# A nanobody against flagellar FliJ

The target is FliJ from Rhodobacterales, a protein of the flagellar export apparatus.

Target sequence: MSGRHADLARLTGMVYRLRQSEMQALRAEEQKLRAALAEMDESRRASARTNHDRPERRASGADVAWQAWLDARQRTLNMELARLLARKEPVEHRLRQAFGRDRAARELEKRAGKTARARHSGQEWQ

Starting nanobody (VHH): QVQLVESGGGLVQAGGSLRLSCAASGRTFRTLIMGWFRQAPGKEREIVGAILLPGGDTYYADSVRGRVTISRDYAQNTVYLQMNSLKPEDTAVYYCAADPDVSVSFLDSISGADYWGQGTQVTVSS

Folding the sequences together gives this model.
């Protein structure tokens, strides 16, 4: 037979695990965006080295178009990262709240068990 | 705001089955959990089980574990309580409730959840 405090602890535990899963998904998205930005930076450095070694390519419009494409792509990725970081703060707050509520519910369950045993023992001797 | 309407109650013989429905009307983006509660004459309202709307995780009280299943229909915004192997002790008014979070108040028989249905009577005869 469930006690009210055991029911609460089970439910707060379920919510805590849900919030952990949500945060984990956001961290995975963040890692992918940061990896894409790092790859863009490497592509830009490699392209800059090639252009310095081949002056005829620096004189063509293809170099300018390529750099414009890289700049636009990087702006897009940076905007996506900024939006994700903004979403991360309230999710992190909810995760912290869910952890605190779950810990408190388990402590209440523990104290209720001790109080029930103490009262039962006292009744037996009275 | 959300309105909750229970249906599916009635008279059934011991060992029988019933499926209760809780239809939610209106929109709420803040509902985290929906639960089933019951109150027998002269007893306090107790949780039967609950479902987290994100992810669909379920909780069942020990008194009904193994005999009930909670499920949801996302398209019809409805939560079900399937009850099997019914006993006379299951006789009660059954309530559906919804809450944006999980707290001690959610388990309170009078002021717990933000939204409650009107209840549906289940009577199990010997």
């Amino acid at each position: 037979m469930s006690g009210r405090h055991a029911d609460l602890a089970r439910l707060t535990g379920m919510v805590y695990r849900l919030r952990q899963s949500e945060m984990q998904a956001l961290r995975a998205e963040e890692q992918k965006l940061r990896a894409a930005l790092a790859e863009m930076d490497e592509s830009r450095r490699a392209s800059a080295r090639t252009n310095h070694d081949r002056p005829e390519r620096r004189a063509s419009g293809a170099d300018v178009a390529w750099q414009a494409w890289l700049d636009a792509r990087q702006r897009t990725l940076n905007m996506e990262l900024a939006r994700l970081l903004a979403r991360k703060e309230p999710v992190e707050h909810r995760l912290r709240q869910a952890f605190g509520r779950d810990r408190a519910a388990r402590e209440l369950e523990k104290r209720a068990g001790k109080t029930a045993r103490a009262r039962h023992s006292g009744q037996e001797w009275q | 705001q959300v309105q909750l309407v229970e249906s599916g109650g009635g008279l059934v013989q011991a060992g029988g089955s019933l499926r209760l429905s809780c239809a939610a009307s209106g929109r709420t983006f803040r509902t985290l959990i929906m639960g089933w509660f019951r109150q027998a004459p002269g007893k306090e309202r107790e949780i039967v089980g609950a479902i987290l709307l994100p992810g669909g995780d379920t909780y069942y009280a020990d008194s009904v574990r193994g005999r009930v299943t909670i499920s949801r229909d996302y398209a019809q915004n409805t939560v079900y309580l399937q009850m099997n192997s019914l006993k006379p002790e299951d006789t009660a008014v059954y309530y559906c409730a919804a809450d944006p979070d999980v707290s001690v108040s959610f388990l309170d028989s009078i002021s717990g959840a933000d939204y409650w249905g009107q209840g549906t009577q289940v009577t199990v005869s010997s």

The site is helical. The target's Leu8, Leu11, Met14, Val15 and Leu18 form a hydrophobic strip, bordered by its Arg4, Asp7, Arg10 and Arg101. Numbering runs sequentially along each chain rather than following an antibody scheme.

All structures and binding effects here are computed, not measured in a laboratory. Each mutant is compared with its parent, the best design up to that point. Replacements are always in the binder.

## CDR3 and the target's arginines

Binder Asp101 forms a salt bridge with target Arg101, and binder Leu107 rests on target Asp7, Leu8 and Leu11. True or false: D101E/L107V changes binding very little.

Prediction: False; binding improves, and this mutant becomes the parent. Glu101 keeps the bridge, while Val107 meets target Arg4 and Leu8. The longer acid or the smaller hydrophobe may fit better, but their effects cannot be separated.

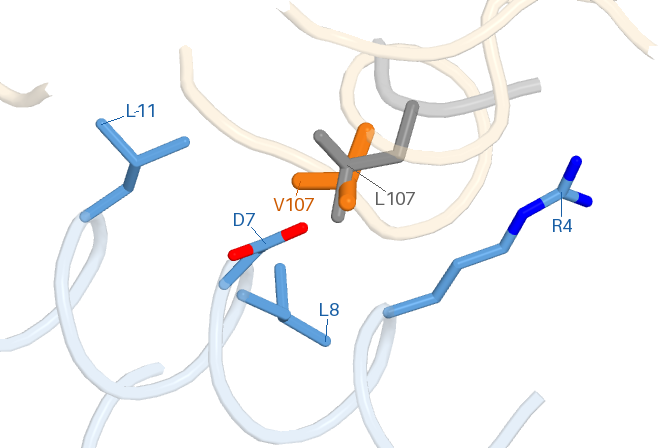
L107V beside target Arg4, Asp7, Leu8 and Leu11, with the old side chain gray, the new one orange and target residues blue. Only one of the repeated predictions is pictured each time, with dashes for its possible hydrogen bonds; the discussion ignores those that don't recur across predictions.

Binder Thr58 grazes target Met14, and binder Asp108 pairs with target Arg4. Does T58Y/D108G make the binder stick better?

Prediction: No, binding is much worse, and no reliable pose emerges. Glycine cannot form the salt bridge, a plausible cost, though the bulky tyrosine may also matter.

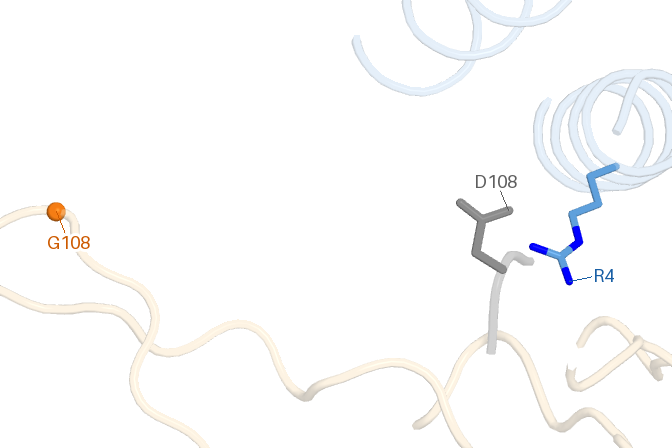
D108G near target Arg4, with the mutant laid onto the parent's pose.

## The hydrophobic strip

Binder Tyr59 hydrogen-bonds to target Asp7 and lies across that residue, Arg10, Leu11 and Met14. Binder Leu32 touches target Val15, while Thr58 and Asp108 sit as before. Is L32F/T58I/Y59A/D108Q harmful or helpful?

Prediction: Very harmful. The complex cannot be placed with confidence. Removing both a broad aromatic surface and a complementary charge could explain this, but no single replacement can be blamed.

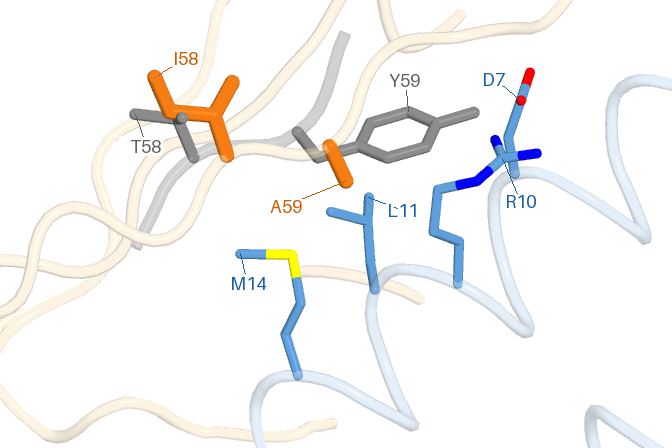
Y59A and T58I with target Asp7, Arg10, Leu11 and Met14.

Binder Ala50 brushes target Leu11, and binder Val102 sits against target Leu11 and Val15. After A50S/V102S, is binding more or less avid?

Prediction: Far less avid, it seems, with no dependable pose. Hydroxyl groups probably suit this greasy patch poorly, since burying them without a hydrogen-bond partner is costly.

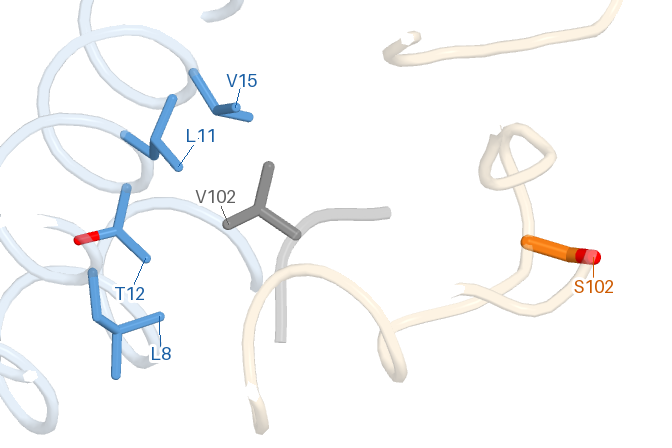
V102S, laid onto the parent's pose, with target Leu8, Leu11, Thr12 and Val15.

Binder Gly55 has no stable contact, and Val102 still covers target Leu11 and Val15. True or false: G55N/V102L leaves binding almost unchanged.

Prediction: False; binding improves, and both replacements carry forward. Asn55 reaches target Leu18, and Leu102 lies against target Val15. Extending coverage along the strip while keeping position 102 hydrophobic may be what helps.

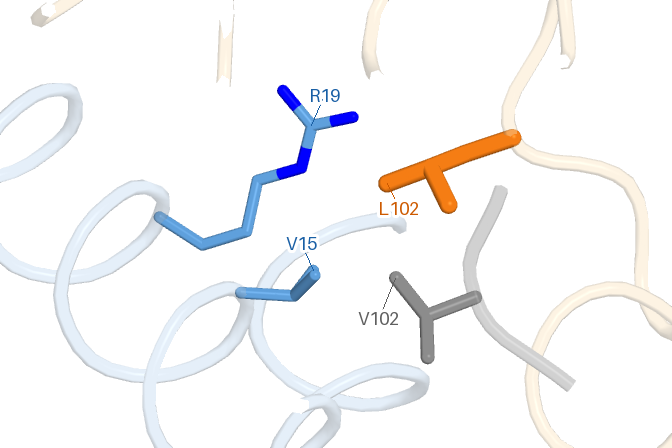
V102L near target Val15 and Arg19, with the old binder laid onto the new pose.

## CDR2 and the neighboring CDR3 residues

Binder Tyr59 spans target Asp7, Arg10, Leu11 and Met14, while binder Ile110 makes no lasting contact. Would Y59V/I110V give a tighter complex?

Prediction: No, binding is much weaker. Val59 still meets target Arg10, Leu11 and Met14 but loses Asp7, including the hydrogen bond. Val110 stays off the target, so the missing tyrosine is the likelier cause.

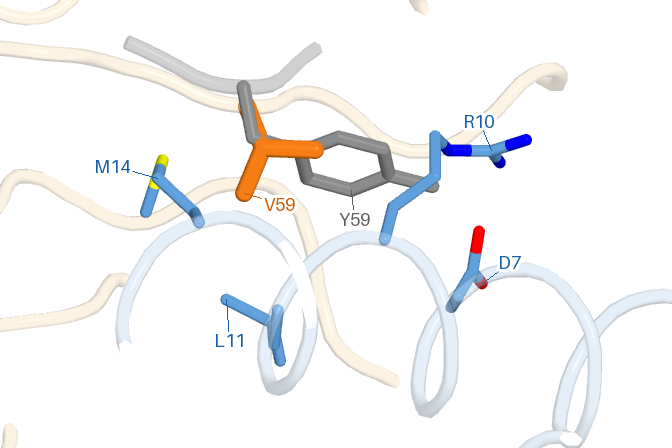
Y59V with target Asp7, Arg10, Leu11 and Met14.

Binder Asn55 touches target Leu18, Asp57 skims target Met14, Val107 meets target Leu8, and Ile110 has no steady partner. Does N55Y/D57M/V107I/I110K harm or help?

Prediction: It harms greatly, leaving the pose uncertain. Added bulk may crowd the interface, and the charge changes may disfavor an arginine-rich site, but no contacts are available to check either idea.

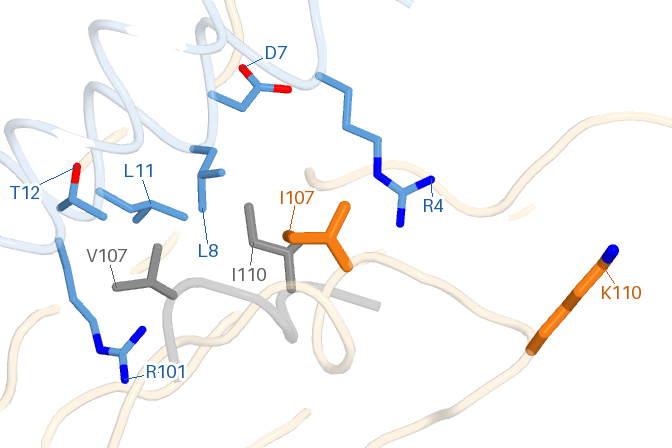
V107I and I110K, laid onto the parent's pose, near target Arg4, Asp7, Leu8 and Leu11.

Binder Leu52 covers target Met14, Val15 and Leu18, next to the patch under Tyr59. After L52I/Y59G, does the nanobody bind more or less avidly?

Prediction: Much less avidly. Ile52 loses target Val15, and Gly59 only grazes target Arg10 and Met14. A new backbone hydrogen bond from binder Tyr60 to target Arg10 apparently cannot offset the lost packing.

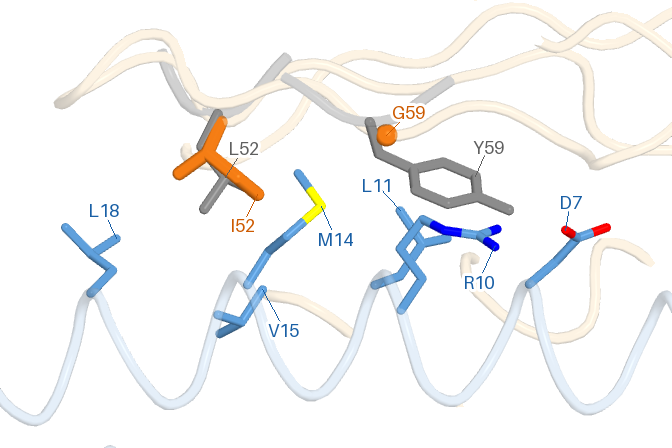
Y59G and L52I with target Asp7, Arg10, Leu11, Met14, Val15 and Leu18.

## CDR3 around target Leu8

In this parent, binder Val104 has no steady contact and Val107 touches target Leu8. True or false: V104L/V107L makes little difference to binding.

Prediction: True, and the parent is retained. Leu104 reaches target Leu8, and Leu107 meets target Arg4, Asp7 and Leu8. The extra contacts bring no clear gain; the replacements may offset each other.

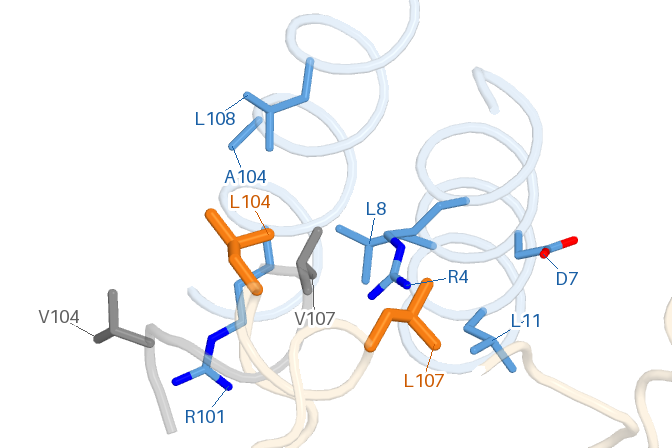
V107L and V104L near target Arg4, Asp7, Leu8 and Arg101, with the old binder laid onto the new pose.

Binder Thr31, Met34, Val104 and Ser109 all lack stable contact with the target. Does T31L/M34V/V104L/S109G strengthen binding?

Prediction: Yes, and this mutant is the new parent. Leu104 lies against target Leu8 and Arg101. Binder Leu102 gains a backbone hydrogen bond to target Arg101, and binder Phe106 meets target Leu11. CDR3 may be seated better, although the other replacements, still off the target, could contribute by shaping the loops.

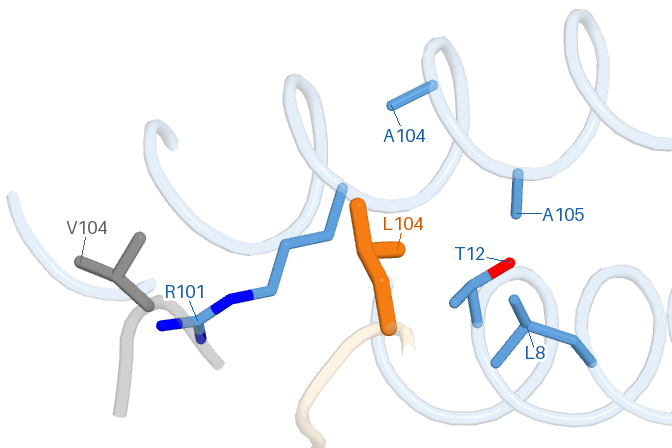
V104L near target Leu8, Thr12 and Arg101, with the old binder laid onto the new pose.

## Tyr59 and the CDR3 contacts

Binder Leu102 now covers target Leu11, Thr12 and Val15, and Leu104 covers target Leu8 and Arg101. Binder Tyr59 holds target Asp7, and Asp108 pairs with target Arg4. Is Y59T/L102W/L104Q/D108Y harmful or helpful?

Prediction: Strongly harmful. Trp102 spreads further, and Tyr108 hydrogen-bonds to target Arg4 and His5. However, the salt bridge at 108 is gone, Thr59 keeps only target Met14, and Gln104 keeps only target Leu8. Binder Leu32, Phe106 and Val107 also lose contacts. These losses seem to outweigh the gains, including a bridge from binder Asp62 to target Arg10.

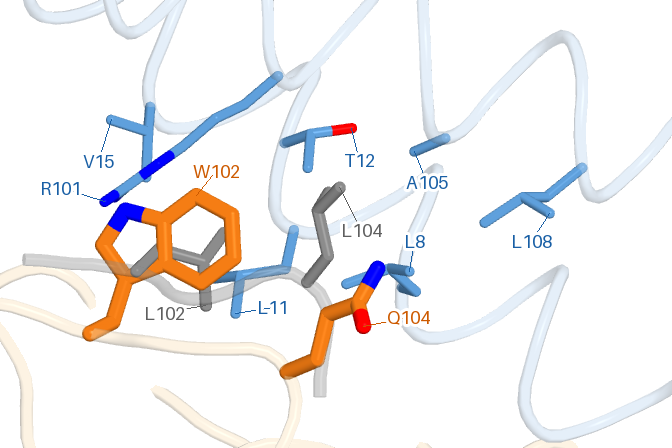
L102W and L104Q with target Leu8, Leu11, Thr12, Val15 and Arg101.

Binder Tyr59 lies over target Asp7, Arg10, Leu11 and Met14, and Val107 meets target Arg4, Asp7 and Leu8. Is binding more or less avid after Y59D/V107I?

Prediction: Far less avid. Asp59 touches target Arg10 and Met14 without forming a salt bridge, Ile107 retains only target Leu8, and binder Leu104 loses target Arg101. A short acid is probably a poor substitute for the ring, especially near target Asp7.

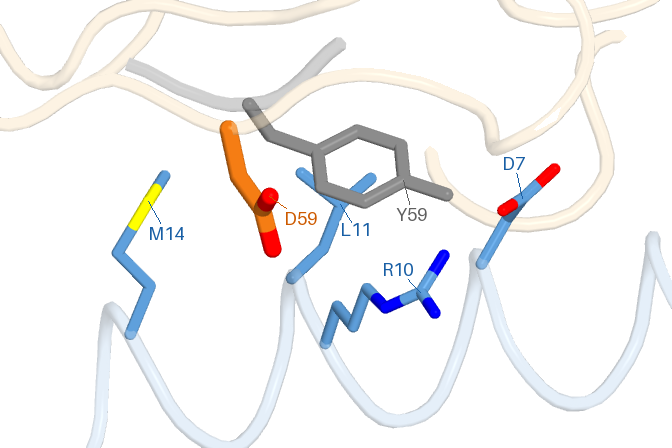
Y59D with target Asp7, Arg10, Leu11 and Met14.

Binder Leu32 rests on target Val15, and Tyr59 hydrogen-bonds to target Asp7. True or false: L32A/Y59S hardly alters binding.

Prediction: False; binding deteriorates. Ala32 loses contact, and Ser59 merely skims the surface, suggesting that a hydroxyl needs the ring's reach. Binder Leu104 gains target Leu11, Thr12 and Val15, but Leu102 gives up target Leu11 and Thr12, and Glu101 loses its bridge.

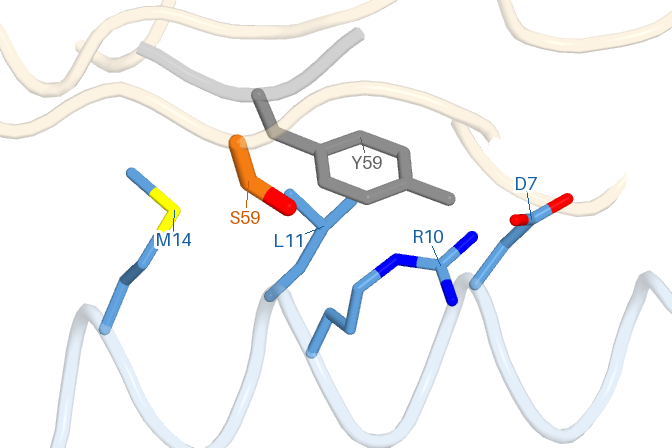
Y59S with target Asp7, Arg10, Leu11 and Met14.

Binder Glu101 and Asp108 pair with target Arg101 and Arg4, respectively, while binder Leu102 and Val107 sit along the strip. Does E101D/L102V/V107L/D108S improve the binder's grip?

Prediction: No, binding is worse. Asp101 keeps its bridge, and Leu107 trades target Arg4 for Leu11. Val102 retains only target Leu11, Ser108 scarcely reaches target Arg4, and binder Ile47, Leu104 and Phe106 shed contacts. Thinner packing and the lost charge pair are plausible causes.

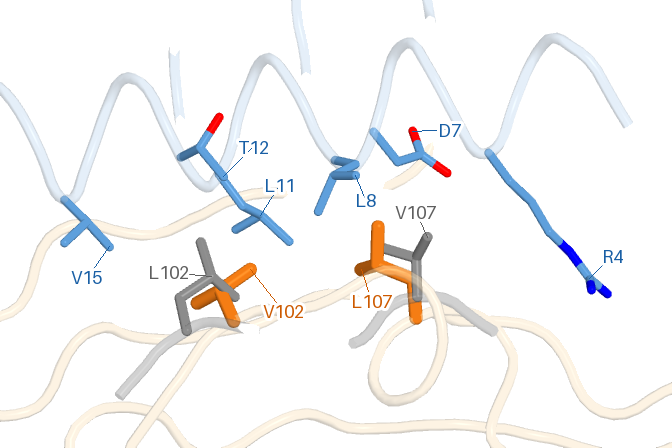
V107L and L102V with target Arg4, Asp7, Leu8, Leu11, Thr12 and Val15.

## The loop margins and the helical face

Binder Phe29 and Arg30 in CDR1, and Asp99 and Ser105 in CDR3, have no steady target partners. Is F29S/R30S/D99N/S105T harmful or helpful?

Prediction: Neither; it is roughly neutral, and the parent stays. The new residues also remain off the target, which likely explains the tolerance. Binder Phe106 loses target Leu11 at little apparent cost.

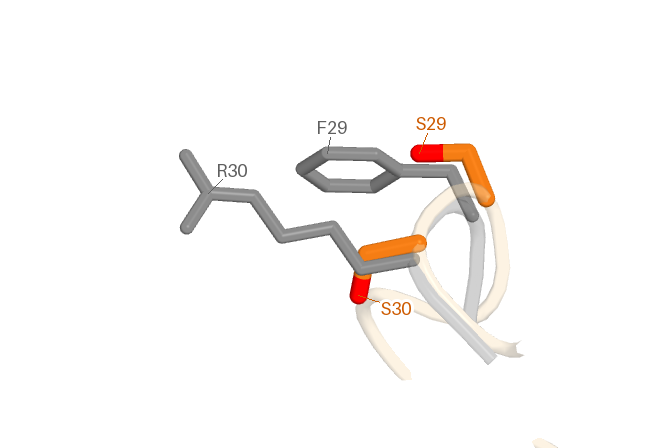
F29S and R30S, with no target residue close enough to be drawn.

Binder Asn55 touches target Leu18, Leu102 and Leu104 both engage target Arg101 and the strip, and Val107 meets target Arg4, Asp7 and Leu8. After N55G/L102V/L104V/V107L, is binding more or less avid?

Prediction: Much less avid. Gly55 loses contact, both valines lose target Arg101, and Val102 also loses target Thr12. Leu107 shifts from target Arg4 to Leu11. Although binder Asp62 gains a bridge to target Arg10, the shorter side chains probably cover the site too thinly.

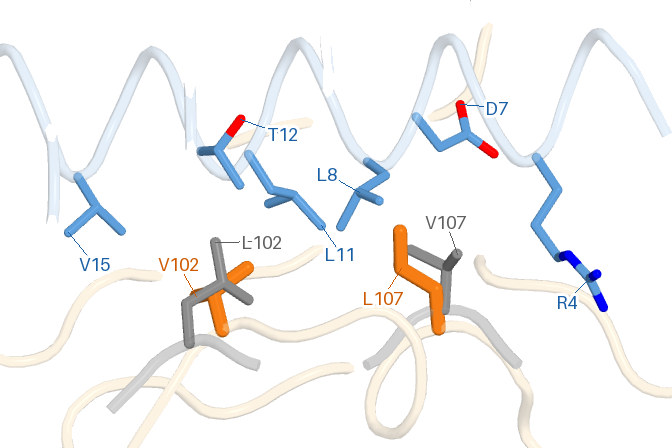
L102V and V107L with target Arg4, Asp7, Leu8, Leu11, Thr12 and Val15.

Binder Tyr59 bonds to target Asp7, and binder Phe106 leans on target Leu11. True or false: Y59K/F106W changes binding very little.

Prediction: False; binding weakens. Trp106 keeps its contact. Lys59 touches target Leu11 and Met14 but loses Asp7 and Arg10, and its positive charge lies near target Arg17. Repulsion may add to the cost of losing the ring.

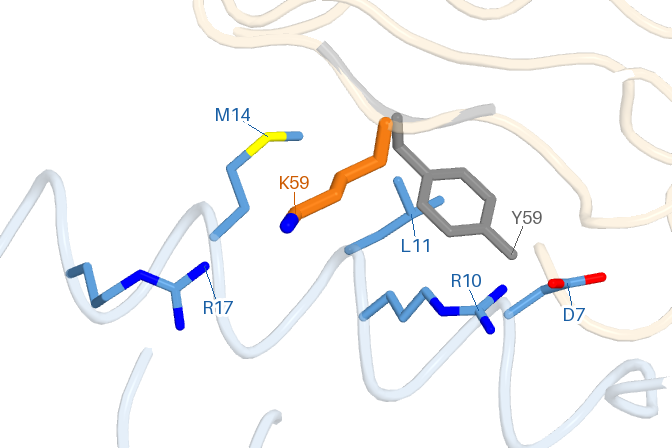
Y59K with target Asp7, Arg10, Leu11, Met14 and Arg17.

Binder Glu101 bridges to target Arg101, and Val107 contacts target Arg4, Asp7 and Leu8. Does E101D/V107L make the binder stick better?

Prediction: No, binding is worse. Asp101 pairs with both Arg19 and Arg101 of the target, yet Leu107 meets only target Leu8 and Leu11. Binder Leu104 loses target Arg101, and Phe106 loses target Leu11. The seating of the loop may matter more than an extra salt bridge.

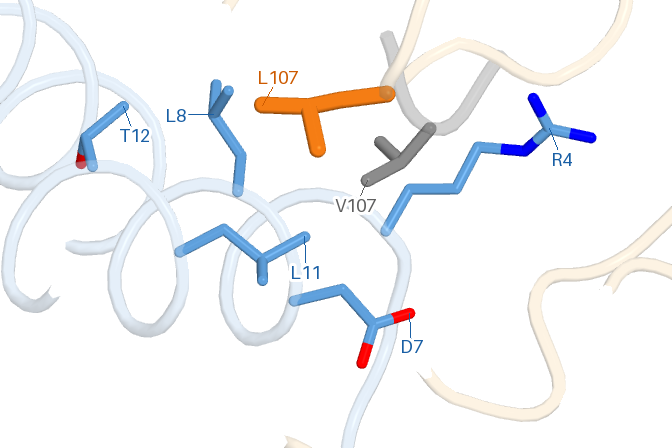
V107L with target Arg4, Asp7, Leu8, Leu11 and Thr12.

## The whole interface

The best design carries T31L/M34V/G55N/D101E/V102L/V104L/L107V/S109G. It is predicted to bind far better than the start, with moderate confidence in the modelled interface.

Final sequence: QVQLVESGGGLVQAGGSLRLSCAASGRTFRLLIVGWFRQAPGKEREIVGAILLPNGDTYYADSVRGRVTISRDYAQNTVYLQMNSLKPEDTAVYYCAADPELSLSFVDGISGADYWGQGTQVTVSS

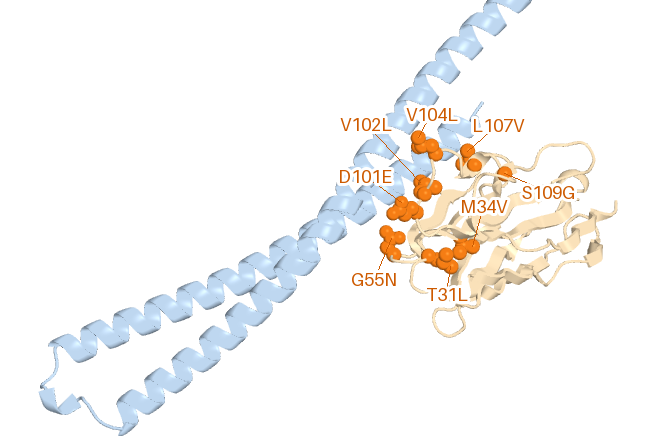
The final complex, with the target pale blue, the binder pale orange and side chains that differ from the start shown as orange spheres.

The predictions favor a binder that covers the hydrophobic strip and places acids at its edges. Binder Tyr59 appears central, combining broad packing with a hydrogen bond to target Asp7. Every mutant lacking it fares worse, though each carries other replacements too.

In CDR3, the models favor leucines at 102 and 104, facing target Leu8, Leu11, Val15 and Arg101, together with Glu101 and a compact Val107. Binder Leu32, Leu52, Pro54 and Asn55 extend coverage toward target Val15 and Leu18. Binder Glu101 pairs with target Arg101, while binder Asp108 and framework Glu44 pair with target Arg4. Most of these preferences are inferred from combined replacements.

The predictions tolerate change at binder positions 29, 30, 99 and 105. They argue against small or charged residues at 59, serine at 102, losing the acid at 108, and adding contacts at the expense of existing CDR3 packing.